# Design review: a nanobody against a Sulfolobaceae UPF0033 protein

## The starting design and how it sat

The target was a UPF0033 domain-containing protein from Sulfolobaceae, and the binder was a 120-residue nanobody. All structures and outcomes described here were predicted by computation, and none was measured in an experiment.

Target sequence: MKVIKADGVCPMVVMDVFKEWNSLSEGQQEEILISTDWEAAALELEKWCKETGNEYEGYNKEGDRFNVKIRLVKKQLI

Starting design: DVQLVESGGGLVQAGGSLRLSCAASGFISGFAIDYWGRQAPGKGREWVSGIIVSSGTIAYASSVKGRFTISRDNAKNTLYLQMNNLKPEDTALYYCARFLARGGVAYQYWGQGTQVTVSS

Backbone model:
């Protein structure tokens, strides 16, 4: 599982996740963990997943960091 | 239907500048990221810079940060890339792209690309 350390504020975290999604080939799926200082980023990623058709698996807190688990889905266009 | 057309590529000497343009047809409805990528001969595609259209949030690849500037004219639906202090390693086919998310579905559109060649 790839780990993304997201040091930026909430909109930058979404951009980091998009870059990983963009790197996938059509039909690929990838489970990723996003490490962030901001709970708001975890919530924003849930919204992004709903809007994009990616799968939000939740987050937990470890110390001062939040670990967000997402399954990226790059659907093949027919 | 979204079509993307790049322009502004060409041959430039190292240290020079170019400004790329990407004209888009159609309007944005939903979450969108407009971005530039590039592909050098014999190499994979590399993400260069992107902008979240609604918020104006901008990101750059580390290899171009401080030298390239992305911008967008919302009224003209046109994306720009100002490339300064160009290096031979910047030589590539530059393409613009749009990521559009709506209704739980992600769509991706690409232009044909414009060639940038940087001579030493």
């Amino acid at each position: 599982m790839k780990v993304i350390k997201a040091d930026g504020v909430c909109p930058m975290v979404v951009m980091d996740v998009f870059k990983e999604w963009n790197s996938l080939s059509e039909g690929q799926q990838e489970e990723i963990l996003i490490s962030t200082d901001w709970e708001a980023a975890a919530l924003e990623l849930e919204k992004w997943c709903k809007e994009t058709g990616n799968e939000y698996e939740g987050y937990n807190k470890e110390g001062d960091r939040f670990n967000v688990k997402i399954r990226l889905v790059k659907k093949q266009l027919i | 239907d979204v079509q993307l057309v790049e322009s502004g590529g060409g041959l430039v000497q190292a240290g020079g500048s170019l400004r790329l343009s990407c004209a888009a047809s159609g309007f944005i409805s939903g979450f969108a990221i407009d971005y530039w990528g590039r592909q050098a001969p014999g190499k994979g595609r590399e993400w260069v810079s992107g902008i979240i259209v609604s918020s104006g949030t901008i990101a750059y690849a580390s290899s171009v940060k401080g030298r390239f500037t992305i911008s967008r004219d919302n009224a003209k639906n046109t994306l720009y890339l100002q490339m300064n202090n160009l290096k031979p390693e910047d030589t590539a086919l530059y393409y613009c792209a749009r990521f559009l998310a709506r209704g739980g579905v992600a769509y991706q559109y690409w232009g044909q690309g414009t060639q940038v060649t940087v001579s030493s």

Residues are numbered sequentially along each chain, not by an antibody scheme.

The nanobody sat on a largely helical face of the target. In CDR1, Phe31 lay against target Val14 and Trp48, Ile33 against Met15 and Phe18, and Tyr35 against Phe18 and Asn22. Framework Trp47 met target Lys19. In CDR2, Ile52 touched target Met15, while Thr57 rested on Pro11 and Met12.

CDR3 set Phe99 against target Phe18, Trp21 and Thr52, and Ala101 against Thr52. The binder's Gly104 formed backbone hydrogen bonds with target Glu51 and Gly53. Its Ala106 and Gln108 leaned on target Trp21, and both Gln108 and Tyr35 hydrogen-bonded to target Asn22.

## The CDR2 edge and the aromatic centre

The first mutant carried Ser55→Asp in CDR2, where the serine had no consistent contact with the target. With this replacement, the binder was predicted to hold the target more firmly than the starting design did, and Asp55 was carried forward. The aspartate only grazed target Pro11, while binder Phe99 gained a contact with target Trp48. A charged group may suit this edge position, but so light a contact does not explain the gain.

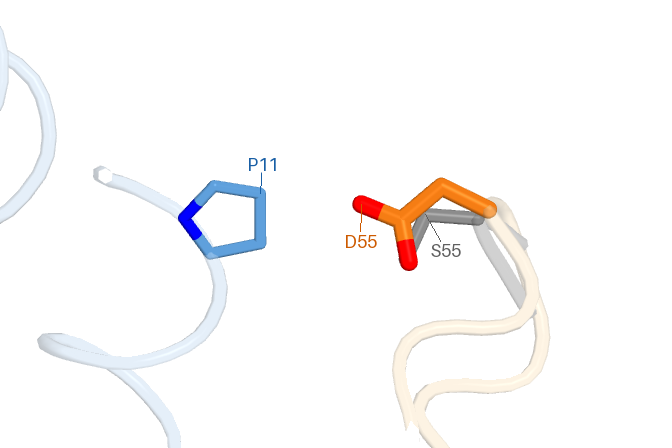
Ser55→Asp beside target Pro11, with the old side chain in gray, the new one in orange and the target in blue. In every panel, a dashed line is a polar contact in that particular model; the text follows the consensus of the predictions, so the two can differ.

Phe99→Tyr added a hydroxyl to the CDR3 ring that now lay among target Phe18, Trp21, Trp48 and Thr52. The mutant was modelled as binding far less strongly than the best design so far and was dropped. It could not be placed reliably on the target. This mostly nonpolar pocket probably offered the hydroxyl too little room or no hydrogen-bond partner.

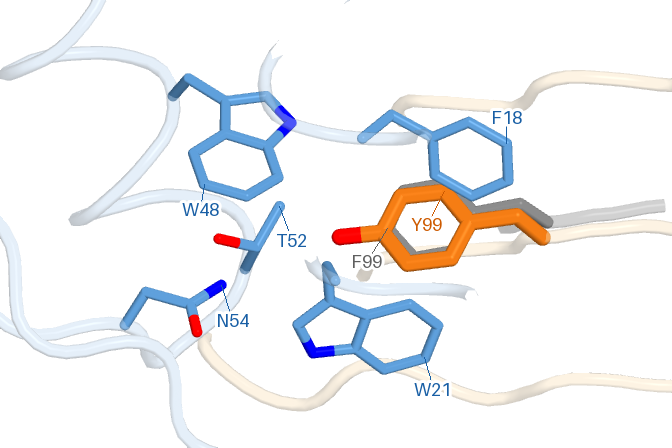
Phe99→Tyr among target Phe18, Trp21, Trp48, Thr52 and Asn54.

Thr57→Leu changed the CDR2 residue resting on target Pro11 and Met12. In the prediction it made the nanobody bind worse, so threonine stayed. Leucine touched the same residues, leaving no clear cause, though a compact, partly polar side chain may fit this edge more easily.

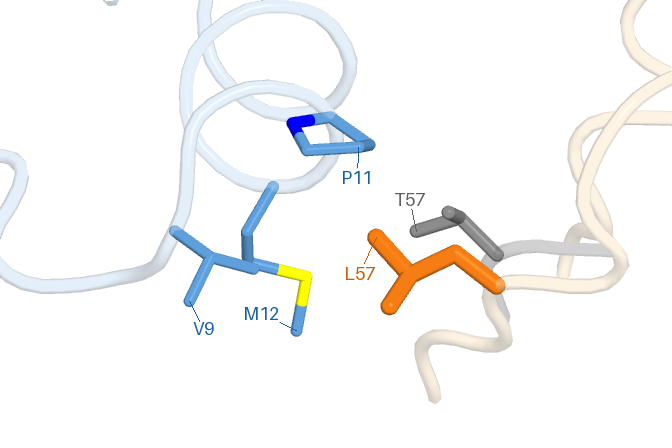
Thr57→Leu with target Val9, Pro11 and Met12.

## CDR3 and CDR1 along the target helices

Gly103→Asn added a side chain where CDR3 just brushed target Glu51. Binding was expected to stay level with the best design so far, which was retained. Asparagine brushed Glu51 equally lightly. Elsewhere, binder Phe99 lost contact with target Trp48, Ala106 with Trp21, and Gly104 its hydrogen bond to Gly53, evidently at little net cost.

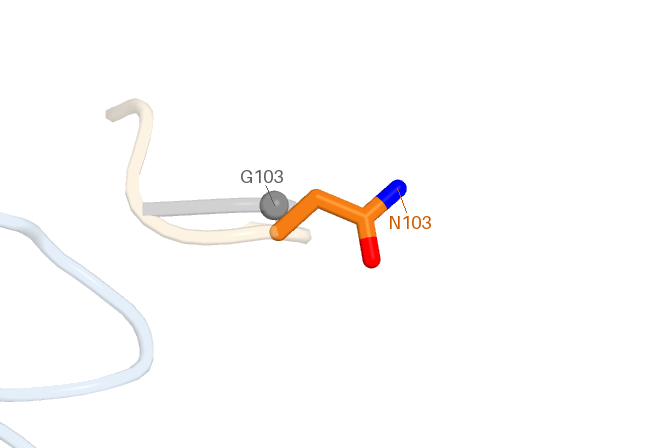
Gly103→Asn in the binder, with no target residue near enough to be drawn.

Tyr35→Pro replaced the CDR1 ring that lay on target Phe18 and hydrogen-bonded to Asn22. With proline, the modelled binder held the target far less firmly, and the replacement was discarded. No dependable binding arrangement emerged. Proline lacks both tyrosine's reach and a backbone NH, so it likely removed those contacts and may also have disturbed the nanobody's own strand.

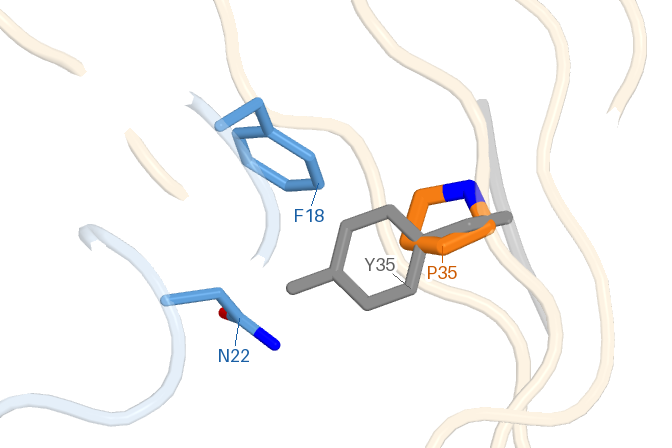
Tyr35→Pro, laid onto the earlier design's pose, with target Phe18 and Asn22.

Ala106→Leu enlarged a CDR3 side chain that touched target Trp21. This mutant was computed to bind less strongly than the best design so far and was not kept. Leucine reached target Trp21, Thr52 and Leu77 and made a backbone hydrogen bond with Ile78, and its CDR3 neighbours also gained contacts with the target's tail. However, binder Phe31 lost target Val14, Ile52 lost Pro11, and Phe99 lost Trp48. The extra contact at the tail may have come at the expense of seating on the helices.

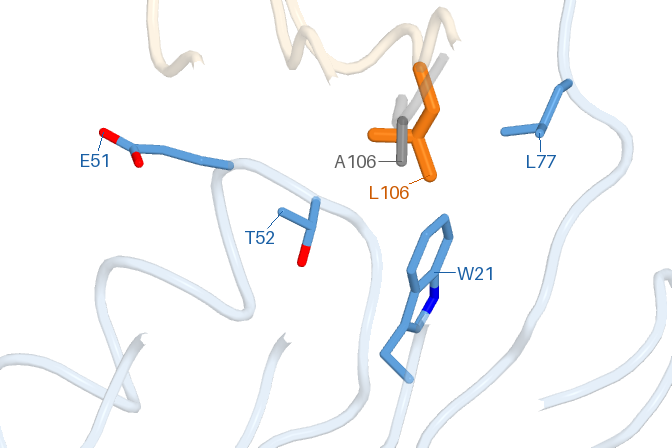
Ala106→Leu with target Trp21, Glu51, Thr52 and Leu77.

Phe99→Trp put a double ring where phenylalanine met target Phe18, Trp21, Trp48 and Thr52. The replacement made predicted binding far worse and was rejected. The mutant had no trustworthy pose, and the simplest inference is that the indole was too large for the pocket.

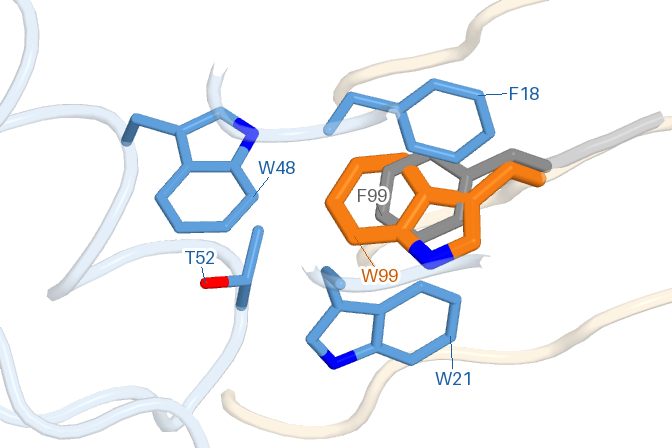
Phe99→Trp among target Phe18, Trp21, Trp48 and Thr52.

Phe31→Trp enlarged the CDR1 ring lying against target Val14 and Trp48. Binding was expected to decrease relative to the best design so far, so Phe31 remained. Tryptophan kept the same partners and added none, suggesting that its bulk had to be accommodated without any return.

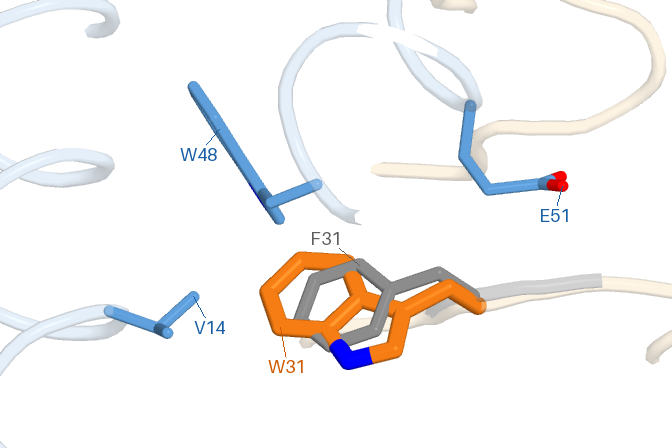
Phe31→Trp with target Val14, Trp48 and Glu51.

## CDR3 at the helix end and the pocket

Ala101→Val introduced a branched side chain where CDR3 rested on target Thr52. With valine, the binder was predicted to hold the target far less firmly, and the mutant was set aside. Valine met target Glu51 instead. Binder Gly104 lost its backbone hydrogen bonds to Glu51 and Gly53, and Phe99 lost target Trp48. The added bulk probably propped the loop away from the end of the helix.

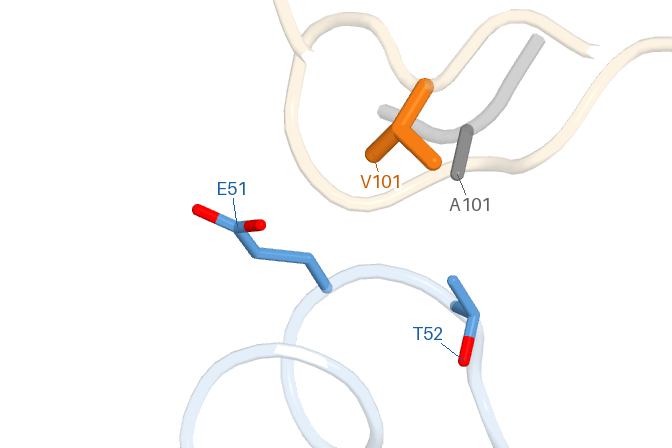
Ala101→Val beside target Glu51 and Thr52.

Phe99→Asp exchanged the binder ring contacting target Phe18, Trp21, Trp48 and Thr52 for a short acid. The mutant was modelled as binding far less strongly than the best design so far and was dropped. Its position on the target was uncertain. Aspartate would likely leave the pocket underfilled while forcing a charge away from water.

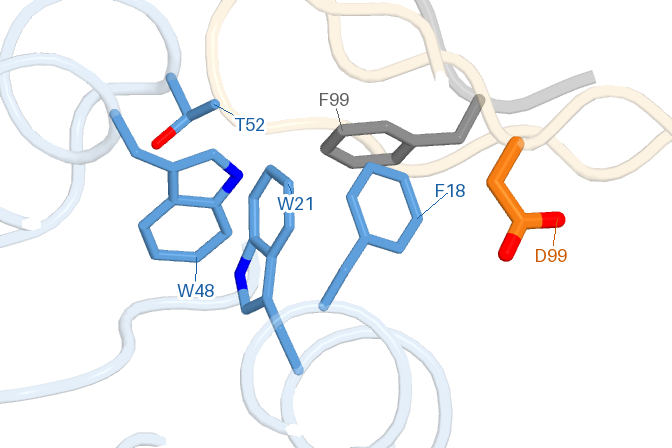
Phe99→Asp among target Phe18, Trp21, Trp48 and Thr52.

Ala101→Gly removed the binder methyl group that touched target Thr52. In the prediction it made the nanobody bind far better, and Gly101 joined Asp55 in the best design so far. Glycine only skimmed target Glu51 and Thr52, but new backbone hydrogen bonds linked binder Arg102 to Glu51 and binder Ala106 to Thr52. In CDR2, Ala59 gained target Met15 while Ile52 lost Pro11. Glycine's small size and backbone freedom probably let CDR3 settle against the helix end, which fits the order of glycine over alanine over valine.

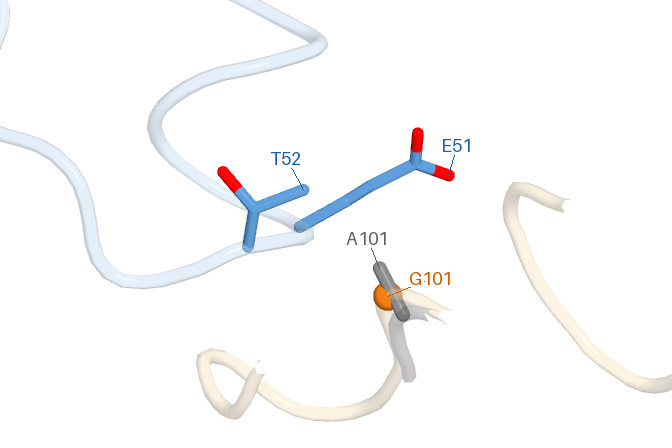
Ala101→Gly beside target Glu51 and Thr52.

## Around target Phe18 and Glu51

Tyr35→Arg placed a flexible, charged side chain where the binder's tyrosine touched target Phe18 and hydrogen-bonded to Asn22. Binding was expected to fall below that of the best design so far, and tyrosine was kept. Arginine preserved both interactions, but binder Ala59 lost target Met15 and Gln108 lost its hydrogen bond to Asn22. A rigid, neutral ring may support the surrounding interface better.

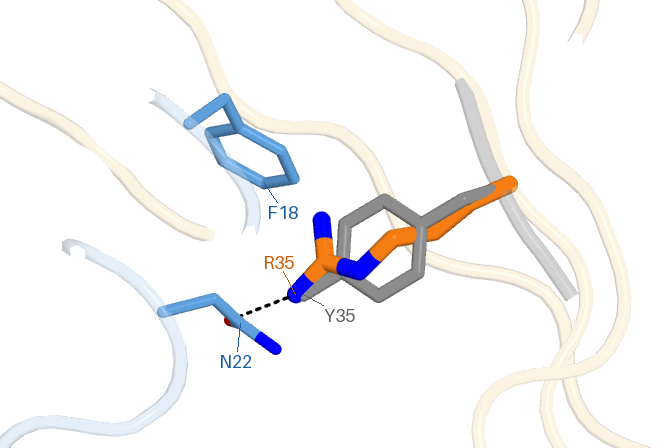
Tyr35→Arg with target Phe18 and Asn22.

Arg102→His altered a CDR3 residue whose backbone hydrogen-bonded to target Glu51. With histidine, the modelled binder held the target about as firmly, and Arg102 stayed. The bond persisted, and since it joined the two backbones, the side chain probably mattered little.

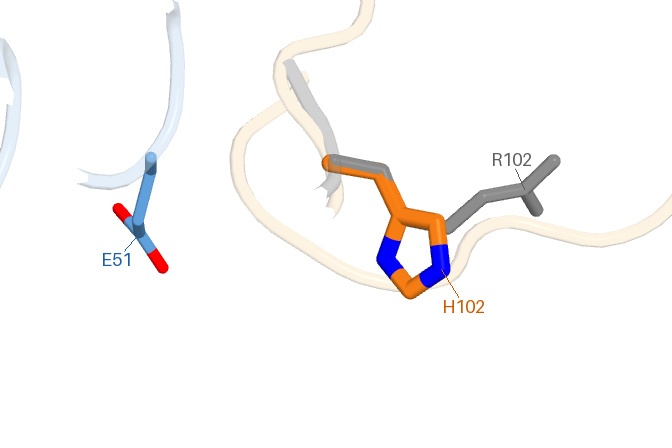
Arg102→His beside target Glu51.

Phe99→Met substituted a flexible nonpolar chain for the binder ring among target Phe18, Trp21, Trp48 and Thr52. The mutant was computed to bind less strongly than the best design so far and was not adopted. Methionine kept all those partners, and the setback was milder than with tyrosine, tryptophan or aspartate. Nonpolar character at a suitable size seemed enough to preserve the pose, while a flat ring probably fitted the aromatic walls better.

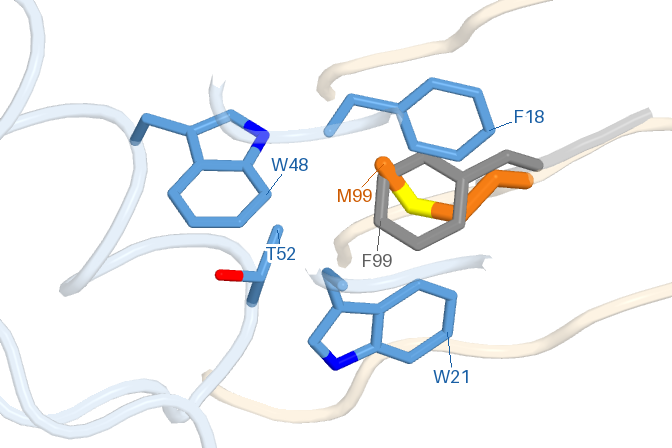
Phe99→Met among target Phe18, Trp21, Trp48 and Thr52.

## The CDR1 and CDR2 edges and the central pocket

Phe31→His put a smaller, polar ring where CDR1 touched target Val14 and Trp48. It made no appreciable difference to predicted binding, so phenylalanine was retained. Histidine lay against Trp48 and hydrogen-bonded to it, while binder Ile52 took up contact with Val14. These gains may have offset the lost nonpolar surface.

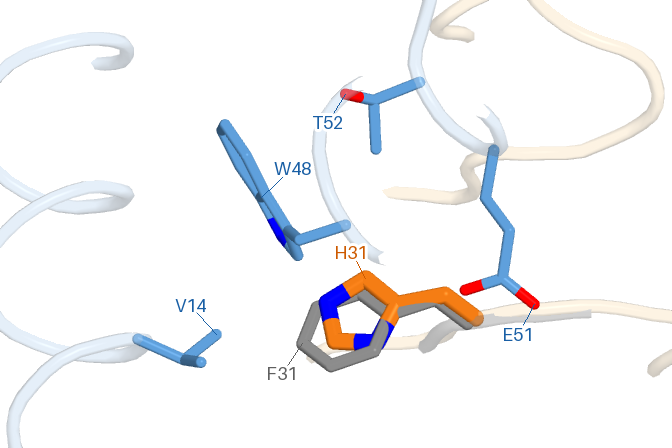
Phe31→His with target Val14, Trp48, Glu51 and Thr52.

Gly30→Glu added an acid at a CDR1 position that had no lasting target contact. Binding was expected to increase relative to the best design so far, and Glu30 was carried forward. The glutamate sat near target Glu44, a pairing of like charges that would ordinarily repel, and binder Phe31 traded target Val14 for Lys47. A shift of the loop or the positive charge of Lys47 might have helped, but the contacts do not settle the cause.

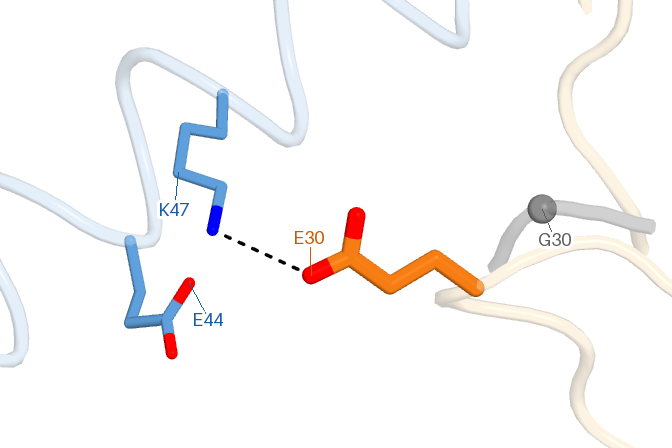
Gly30→Glu, with the old binder laid onto the new pose, near target Glu44 and Lys47.

Asp55→Leu put a nonpolar side chain where CDR2 grazed target Pro11. With leucine, the binder was predicted to hold the target less firmly, so aspartate remained. Leucine also made only glancing contact with Pro11. It probably stayed largely exposed to water, where a charged group is more at home.

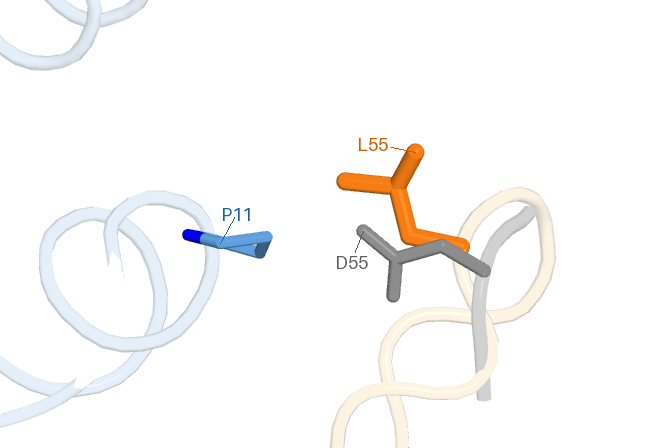
Asp55→Leu beside target Pro11.

Phe99→Asp was tried again, now alongside Gly101 and Glu30, replacing a ring that still touched target Phe18, Trp21, Trp48 and Thr52. The mutant was modelled as binding far less strongly than the best design so far and was discarded. Again no reliable pose was found, suggesting that the gains elsewhere could not make up for an acid in this pocket.

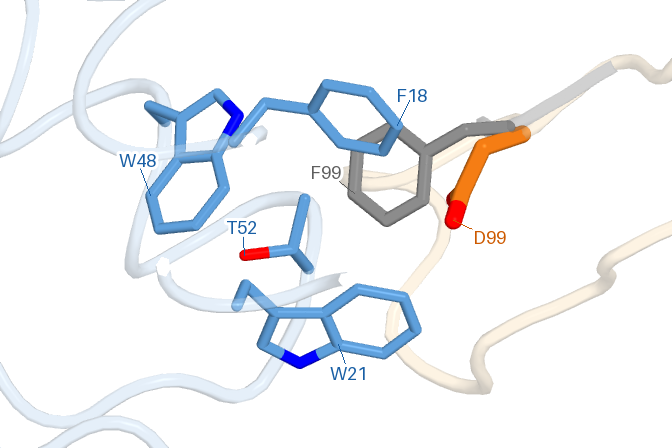
Phe99→Asp, laid onto the earlier design's pose, with target Phe18, Trp21, Trp48 and Thr52.

## The whole interface

The best design overall combined Gly30→Glu, Ser55→Asp and Ala101→Gly. It was predicted to bind far better than the starting design, and its interface was modelled with confidence.

Final design: DVQLVESGGGLVQAGGSLRLSCAASGFISEFAIDYWGRQAPGKGREWVSGIIVSDGTIAYASSVKGRFTISRDNAKNTLYLQMNNLKPEDTALYYCARFLGRGGVAYQYWGQGTQVTVSS

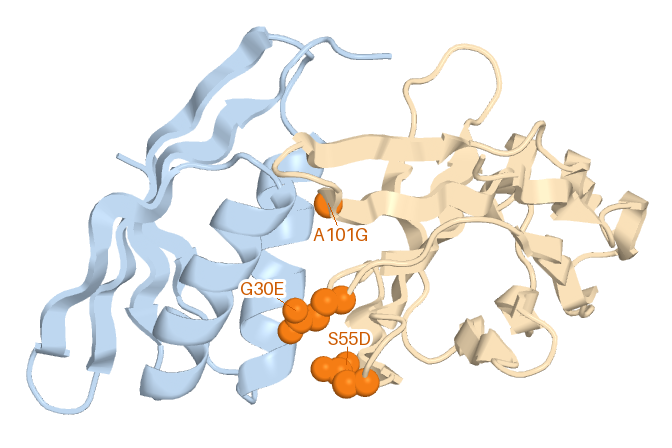
The final complex, with the target in pale blue, the binder in pale orange and the side chains that differ from the start as orange spheres.

## What this target wants from a binder

The predictions favored phenylalanine at binder position 99, in the pocket formed by target Phe18, Trp21, Trp48 and Thr52. Methionine was a weaker substitute, and tyrosine, tryptophan and aspartate were heavily penalized. Beside it, Tyr35 on target Phe18 was preferred to arginine and, by a wide margin, to proline. Binder Ile33, Ile52 and Ala59 covered target Met15, Trp47 met Lys19, and Gln108 bonded to Asn22, although none of these was varied.

They also favored a CDR3 backbone free to hydrogen-bond with target Glu51, Thr52 and Gly53. That meant glycine at binder position 101 and alanine rather than leucine at 106, while 102 and 103 each tolerated the replacement tried. At the edges, they favored acids at 30 and 55, threonine over leucine at 57, and a single ring, phenylalanine or histidine, at 31.

Above all, the predictions argued against extra size or polarity at 99, proline at 35, and added nonpolar bulk around the rim, especially at 101.